Engineer: The target is the biotin carboxyl carrier protein of acetyl-CoA carboxylase from Caldisericum exile.

Target sequence: MRNRDSISKEIKDIVDLAKENGILELNLEIGDLKLHLKFKEGEVLEENINKKPSLPANNIEQNATETKSNVFLVKSPLVGTFYRKPNPNAKPFVEVGDIVEKGQTLCIVETMKIMNEIIAERKGKITKILVEDGAMVEVETPLFEIEEIYED

Starting minibinder: DRPRLIARLRYPRGLSEAELRRQRRVNRLFGLRFIRLFLLYVGELSDDEVIFVRQQTDPERGEAVFQFEKGLRGSPPPPLQ

Computed backbone of the complex, before any changes:
């Protein structure tokens, strides 16, 4: 039963990590296991700090005339190999000029059989692809430049 | 049969930029732990098997969702849950 002991230990370590890092809730489903934990705020510190209602008070509105398009970078979350395609014979997930939707796969960063799908977190237009297919990337390597598209 | 792991974290909203940078590091640590857990669960992968990993974050809601599924190299990525 060594594998079951290792799984239990890893789950315990995950729960401890959540406590140490101020996580408020953890939902975990794996196989038949379903775990839902709530962690009390301030439990790691002490309890007498009131949460202020933090409605923002002052806002400095700026009519910046030099503001560019709302462009943002999509960056790699880990070290790996950048792939534009799901396999060598497929078409790329996206091309420059494409409009992408929230949740749409942009590429894969592979580390040792772990295929990390990099998805669009917001709707936008791909303006640049900053890494060549098959190239190595590191944590925080920019992969795409995207012009955000707001919906009315 | 496709083994899966789905995990959802909630963390505080309204974080400063410095706090968001720290939270991104924390989310990466959880991602690595979930990967290790999933590998313990599925065991050894055959030559054609891979694990698809998807992470979505929403800092405005203070949420991070992690999805893992065993599949075959070259397959379409699994649908988002």
């Amino acid at each position: 039963m060594r594998n079951r002991d290792s799984i239990s230990k890893e789950i315990k370590d995950i729960v401890d990590l959540a406590k140490e890092n101020g996580i408020l809730e953890l939902n975990l489903e794996i196989g038949d296991l379903k775990l839902h934990l709530k962690f009390k705020e301030g439990e790691v510190l002490e309890e007498n700090i009131n949460k202020k209602p933090s409605l923002p008070a002052n806002n400095i509105e700026q009519n910046a005339t030099e503001t560019k398009s709302n462009v943002f970078l999509v960056k790699s979350p880990l070290v790996g190999t950048f792939y534009r395609k799901p396999n060598p014979n497929a078409k790329p997930f996206v091309e420059v000029g494409d409009i992408v939707e929230k949740g749409q796969t942009l590429c894969i960063v592979e580390t040792m059989k772990i295929m990390n799908e990099i998805i669009a977190e917001r709707k936008g237009k791909i303006t640049k692809i900053l890494v060549e297919d098959g190239a190595m990337v590191e944590v925080e390597t920019p992969l795409f430049e995207i012009e955000e598209i707001y919906e009315d | 049969d496709r083994p899966r792991l789905i995990a959802r974290l909630r963390y505080p909203r309204g974080l400063s930029e410095a706090e968001l940078r720290r939270q991104r590091r924390v989310n990466r640590l959880f991602g690595l732990r979930f990967i290790r857990l999933f590998l313990l669960y599925v065991g050894e992968l055959s030559d054609d098997e891979v694990i698809f990993v998807r992470q979505q974050t929403d800092p405005e809601r203070g949420e991070a969702v992690f999805q893992f599924e065993k599949g075959l190299r070259g397959s379409p990525p699994p649908p988002l849950q």

Analyst: All structures and binding outcomes here are computed, not measured.

Engineer: The first variant of the binder is Phe30→Ile/Ser46→Ala. Helical Phe30 packs against target Ile14, Leu17, Ala18 and Ile23, while loop residue Ser46 has a backbone hydrogen bond with target Lys113. Does it bind worse than the start?

Analyst: No, they are predicted to be comparable, so the start stays. Ile30 keeps that hydrophobic patch except for Ile14, and Ala46 keeps the backbone bond. An aromatic ring seems dispensable at position 30.

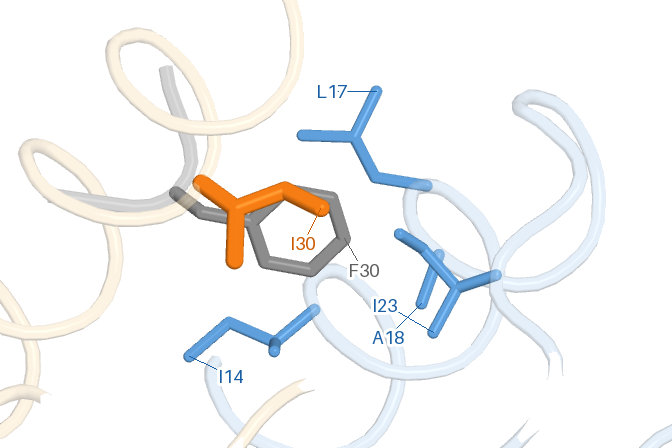
Phe30→Ile beside target Ile14, Leu17, Ala18 and Ile23, with the old side chain gray, the new one orange and target residues blue. Each close-up shows one of several predicted models, with close polar atoms joined by dashes; the description keeps to bonds found in a majority of the models.

Engineer: Should I expect a boost from Ser46→Asp/Ser75→Asp? Ser46 has that backbone bond, and loop residue Ser75 grazes target Pro86.

Analyst: No, expect no change, and neither is kept. Both contacts persist, but Asp46 forms no salt bridge with target Lys113, so its charge apparently adds little.

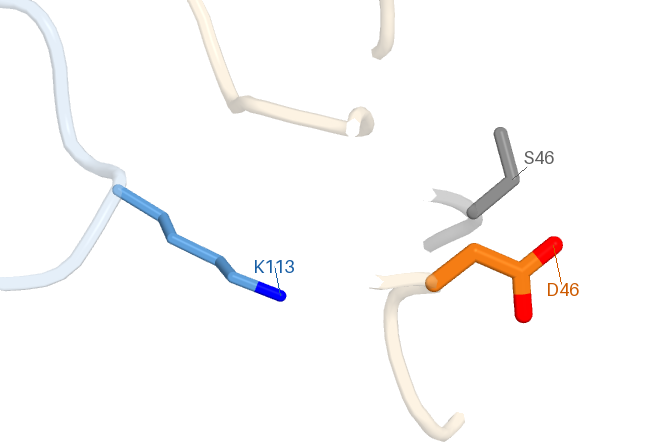
Ser46→Asp beside target Lys113.

Engineer: Which way does binding move with Arg28→Glu/Leu37→Glu? In the helix, Arg28 contacts target Val139 and pairs with Glu140. Leu37 nestles among target Ile7, Glu10, Ile11, Ile14, Leu28 and Ile30.

Analyst: The prediction stays about flat, and the start remains. Glu28 loses steady contact. Glu37 gives up the hydrophobic packing and sits near the like charge of target Glu10, though it pairs with target Arg2. That salt bridge may compensate, but the contacts hardly explain such tolerance.

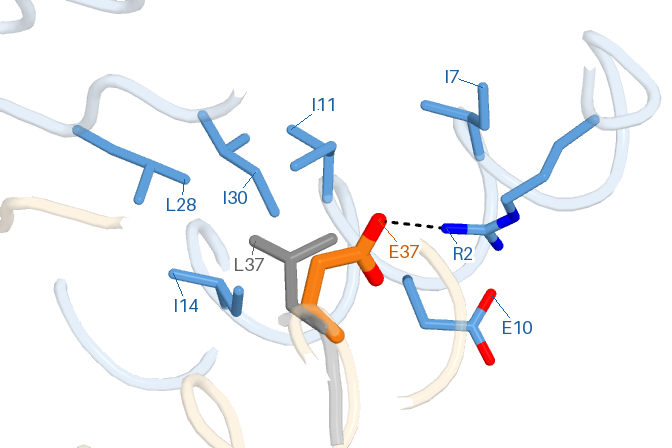
Leu37→Glu with target Arg2, Ile7, Glu10, Ile11, Ile14, Leu28 and Ile30.

Engineer: Is Ala7→Arg/Arg33→Phe/Ile51→Thr worse? Ala7, in the first strand, brushes target Asn27 and Leu28. Helical Arg33 pairs with target Glu10 and Asp13 and touches Ile14. Ile51, in the second strand, contacts target Ile114 and bonds to the backbone of Lys113 and Met115.

Analyst: Yes, it is predicted to be worse and is dropped. Arg7 reaches target Leu28, and Phe33 lies against target Asp13, Ile14 and Leu17 without the salt bridges. Thr51 keeps the backbone bonds but loses Ile114. Lost charge pairing and lost packing are both plausible causes.

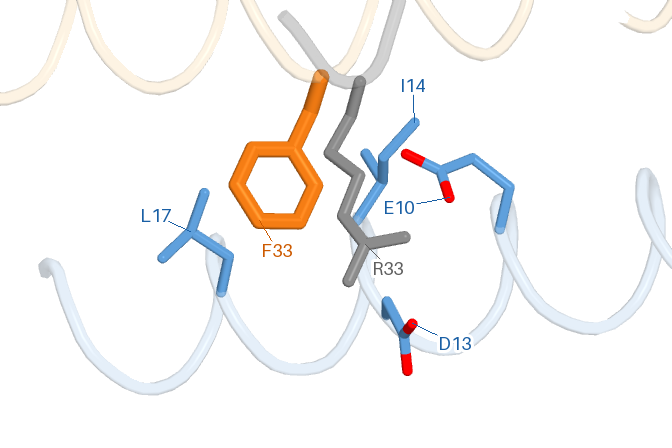
Arg33→Phe with target Glu10, Asp13, Ile14 and Leu17.

Engineer: Should Leu9→Met/Glu49→Gln/Phe52→His help? These strand residues respectively pack against target Ile23, skim Lys113 and rest on Met115.

Analyst: No, expect similar binding, so the start stays. Met9 and Gln49 preserve their contacts, while His52 only grazes target Met115. Close packing there seems optional.

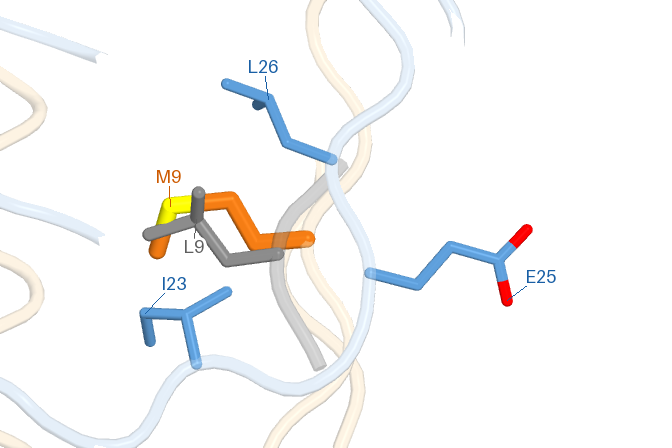
Leu9→Met near target Ile23, Glu25 and Leu26.

Engineer: Where does Tyr41→Met/Val50→Phe take binding? Helical Tyr41 lies against target Ile30 and Gly31, and Val50, in the second strand, against target Lys113 and Met115.

Analyst: Far downward in the prediction, so it is discarded. No reliable bound arrangement emerges, leaving the new contacts unknown. Losing the tyrosine ring or crowding the strand with phenylalanine could be responsible.

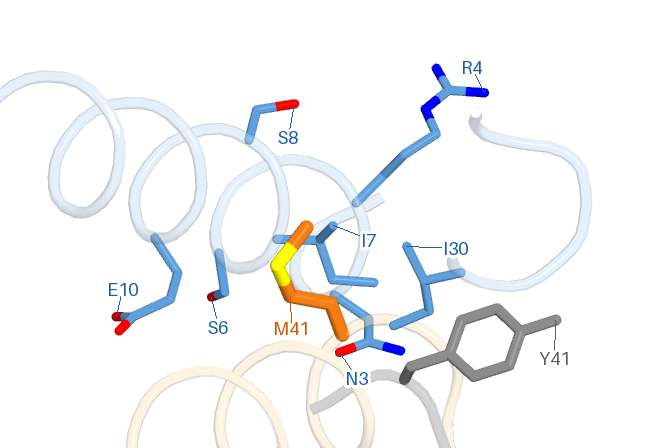
Tyr41→Met laid onto the earlier design's pose, near target Ser6, Ile7, Glu10 and Ile30.

Engineer: Is Leu29→Arg/Leu39→Gln/Pro77→Phe worse? In the helix, Leu29 grazes target Leu17 and Leu39 has no lasting contact. Loop residue Pro77 touches target Phe93 and Glu117.

Analyst: No, it is predicted to bind better and becomes the best design so far. Arg29 packs against target Leu17, and Gln39 brushes target Ile114. Phe77 trades target Phe93 for Ile108 and Met115, keeping Glu117. A large ring plausibly suits that hydrophobic surface, though the three replacements cannot be separated.

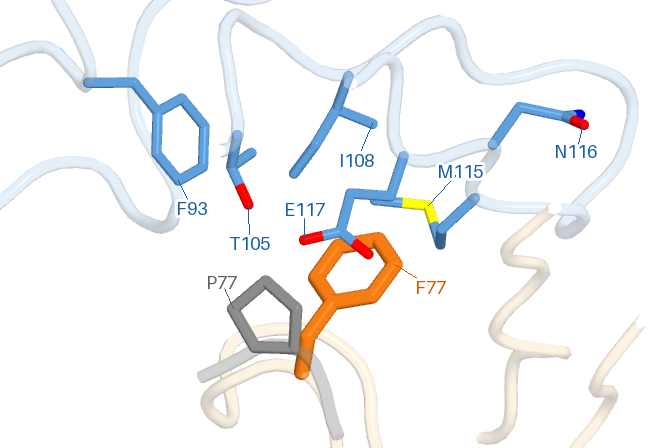
Pro77→Phe with target Phe93, Ile108, Met115 and Glu117.

Engineer: On that design, should I expect a boost from Phe30→Leu/Gln56→Arg? Phe30 still occupies its hydrophobic patch, and Gln56, in the second strand, rests on target Ile119.

Analyst: Yes, a boost is predicted, and both carry forward. Leu30 contacts target Leu17, Ala18 and Ile23, as isoleucine does. Arg56 keeps target Ile119, adding a salt bridge to Glu117 and a hydrogen bond to the Gly103 backbone. Its length and positive charge offer a likely explanation, although Leu30 may contribute.

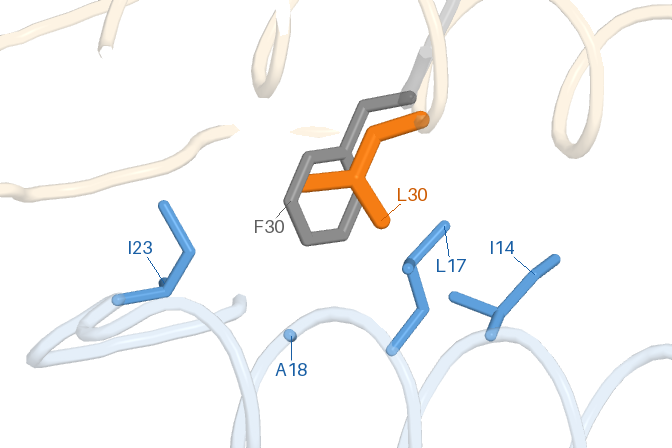
Phe30→Leu with target Ile14, Leu17, Ala18 and Ile23.

Engineer: Which direction does binding move with Val65→Thr/Phe68→Ile? Both sit in the third strand, without steady target contact.

Analyst: Upward in the prediction, making this the best design so far. Neither new residue engages the target. Elsewhere, binder Arg36 gains a salt bridge to target Glu10, and a backbone bond with target Lys113 passes from binder Leu45 to Glu49. The effect may be indirect, through how the binder's fold settles.

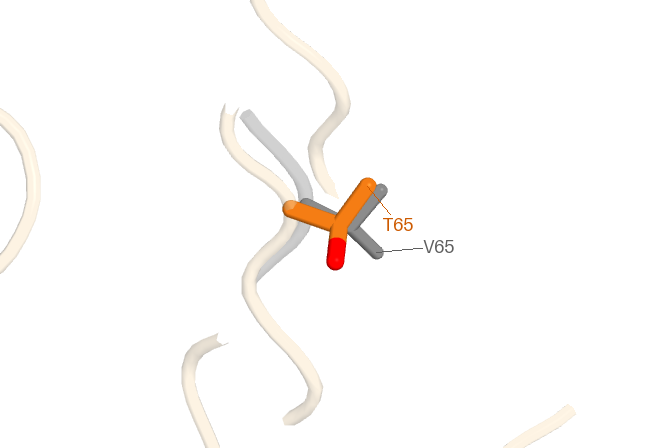
Val65→Thr, with no target residue close enough to be drawn.

Engineer: Is Arg8→Tyr/Arg73→Asn worse than that? Arg8 bonds backbone to backbone with target Asn27, and loop residue Arg73 forms a salt bridge with target Glu110.

Analyst: Yes, predicted binding is far worse, and it is dropped. Tyr8 keeps the backbone bond and packs against target Glu25 and Asn27, but Asn73 loses contact. The binder shifts, with its Leu5, Phe34 and Ile35 each losing some packing. Removing positive charge near acidic target residues may contribute.

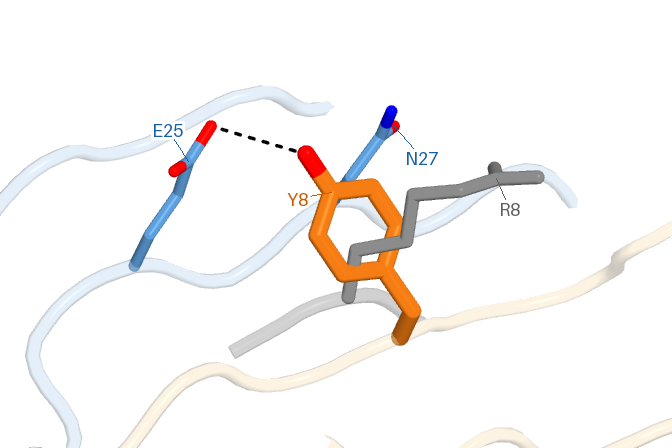
Arg8→Tyr with target Glu25 and Asn27.

Engineer: Should Arg22→Phe/Leu45→Asp boost binding? Helical Arg22 has no stable contact, and loop residue Leu45 packs against target Lys113.

Analyst: No, expect a large decline, so neither is kept. Phe22 meets target Asn21, Asp45 only skims target Lys113, and the binder repositions, parting its Leu30 from target Ala18. The lysine's hydrocarbon stem may prefer a hydrophobic neighbor, but Phe22 could also be the cause.

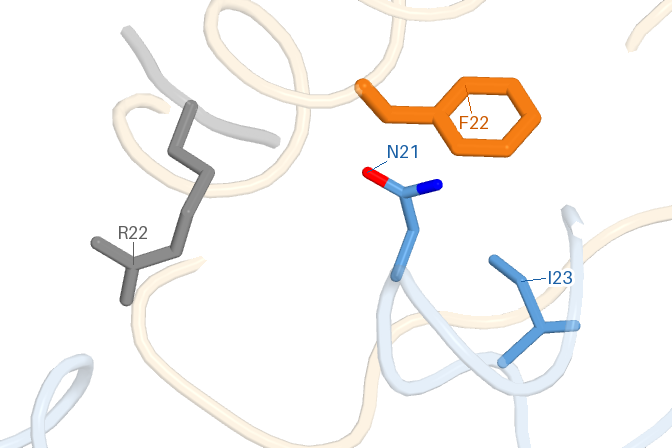
Arg22→Phe near target Asn21 and Ile23, with the old binder laid onto the new pose.

Engineer: Which way with Arg8→Leu/Arg10→Glu/Arg73→Lys? Arg8 and Arg73 have the contacts just described. Arg10, in the first strand, bonds to the backbone of target Leu24 and Glu25, packs against Leu24 and pairs with Glu25's charge.

Analyst: Predicted binding goes down, and the variant is set aside. The backbone bonds survive, but Glu10 now faces the like charge of target Glu25. Lys73 loses target Glu110 despite staying positive. Repulsion and lost salt bridges probably matter, though Leu8 is not separately tested.

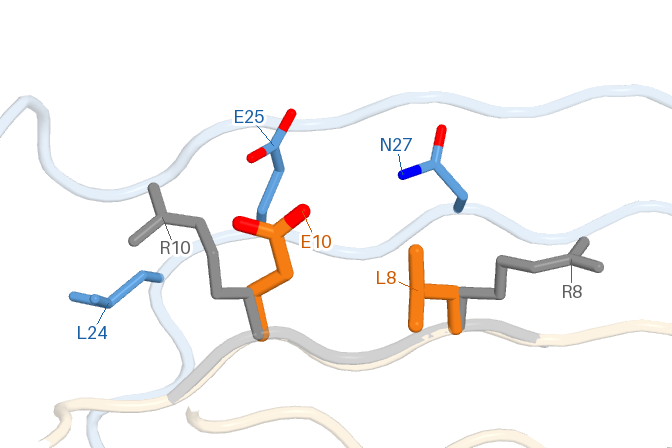
Arg10→Glu and Arg8→Leu with target Leu24, Glu25 and Asn27.

Engineer: Is Gly43→Phe/Arg56→Leu worse? Loop residue Gly43 has no steady contact, while Arg56 engages target Gly103, Glu117 and Ile119.

Analyst: Yes, far worse in the prediction, with no dependable bound structure, so it is discarded. Leucine cannot supply arginine's polar bonds. Yet earlier designs dock with Gln56, so strain from replacing the loop's glycine is also a suspect.

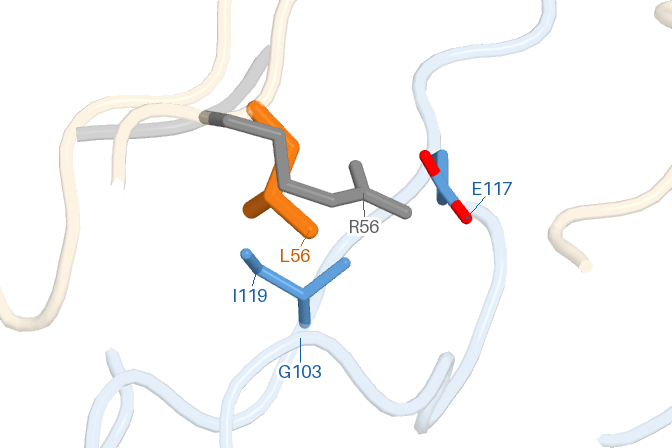
Arg56→Leu laid onto the earlier design's pose, with target Gly103, Glu117 and Ile119.

Engineer: Should I expect a boost from Ile6→Phe/Ser46→Asp? Ile6, in the first strand, has a backbone bond with target Glu29, as Ser46 does with target Lys113.

Analyst: No, expect little change, and the best design so far stands. Both bonds remain, Phe6 adds packing against target Glu29, and binder Arg8 pairs with target Glu25. These positions seem to work mainly through their backbones.

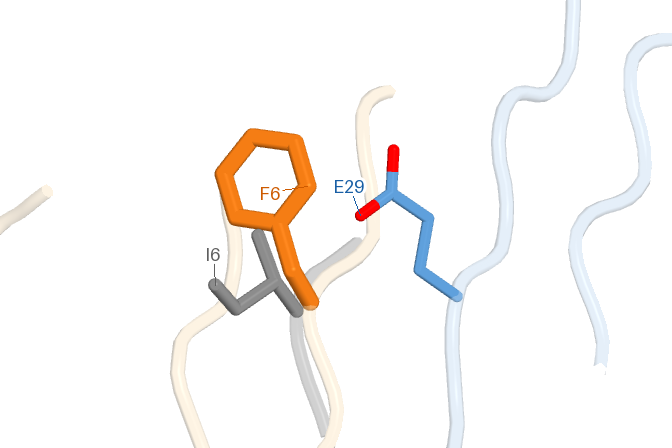
Ile6→Phe beside target Glu29.

Engineer: Where does binding go with Arg4→Glu/Phe52→Trp? Arg4, in the first strand, brushes target Glu29, Ile30 and Gly31, and Phe52 rests on target Met115.

Analyst: Downward in the prediction, so neither is kept. Glu4 stays peripheral. Trp52 adds target Ile108, but binder Phe77 loses target Met115, and binder Glu49 and Arg56 lose hydrogen bonds. Since smaller histidine is tolerated at 52, tryptophan may crowd its neighbors, though Glu4 near target Glu29 could also hurt.

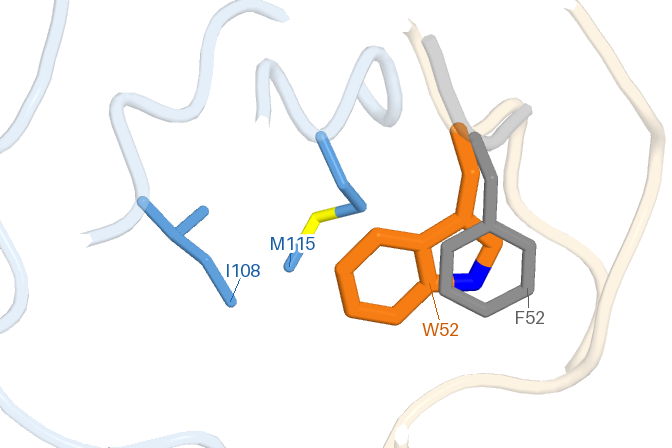
Phe52→Trp with target Ile108 and Met115.

Engineer: Is Leu32→Ser/Arg54→Leu worse? Helical Leu32 makes no lasting contact, and Arg54, in the second strand, packs and forms a salt bridge with target Glu117.

Analyst: Yes, it is predicted to be worse and is dropped. Ser32 stays clear of the target, Leu54 merely grazes target Glu117, and binder Arg56 loses its bond to target Gly103. The missing charge pair is a likely reason, but serine may also weaken the helix.

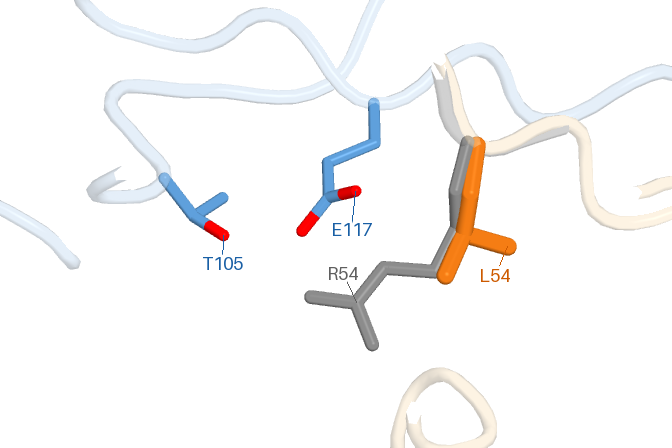
Arg54→Leu with target Thr105 and Glu117.

Engineer: Should Gln23→Ile/Leu40→Ala boost binding? In the helix, Gln23 skims target Asn21 and Ile23, while Leu40 packs against target Ser6, Ile7 and Glu10.

Analyst: No, expect about the same, so neither is kept. Binder Ile23 brushes target Asn21, and Ala40 only grazes target Arg2, Ser6 and Ile7. New packing of binder Leu9 on target Leu26 and binder Leu30 on target Ile14 may offset the loss.

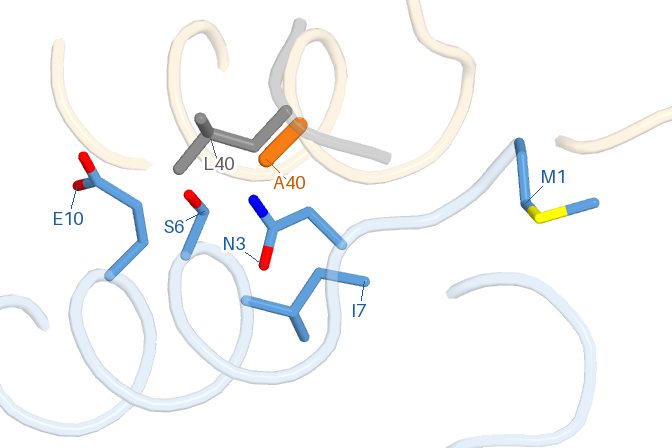
Leu40→Ala near target Asn3, Ser6, Ile7 and Glu10.

Engineer: Which design is best overall?

Analyst: The one carrying Leu29→Arg/Phe30→Leu/Leu39→Gln/Gln56→Arg/Val65→Thr/Phe68→Ile/Pro77→Phe. It is predicted to bind far better than the start, with a confidently modelled interface.

Final sequence: DRPRLIARLRYPRGLSEAELRRQRRVNRRLGLRFIRLFQLYVGELSDDEVIFVRQRTDPERGEATFQIEKGLRGSPFPPLQ

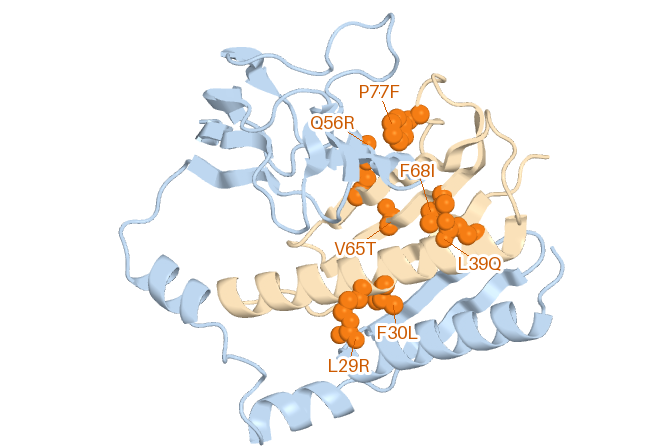
The whole final complex, with the target pale blue, the binder pale orange and side chains that differ from the start as orange spheres.

Engineer: What does this target want from a binder?

Analyst: The predictions favor two strands pairing with the target's backbone: binder positions 6, 8 and 10 along target Leu24 to Glu29, and 51 and 53 along target Lys113 to Glu117. Hydrophobic side chains fill out the interface, with Leu30, Phe34 and Leu37 against the target's first helix and its neighbors, Ile35 and Ile51 on target Ile114, and Phe77 on target Ile108 and Met115.

They also favor arginines facing the target's acids: binder 10 with Glu25, 33 with Glu10 and Asp13, 36 with Glu10, 54 and 56 with Glu117, and 73 with Glu110. Binder positions 6, 40 and 46 look tolerant, as, surprisingly, does 37.

Because replacements come in groups, the cautions are inferences. The predictions favor keeping those salt bridges along with binder Tyr41 and Leu45, and avoiding negative charge at binder position 10 and bulkier side chains at 43, 50 and 52.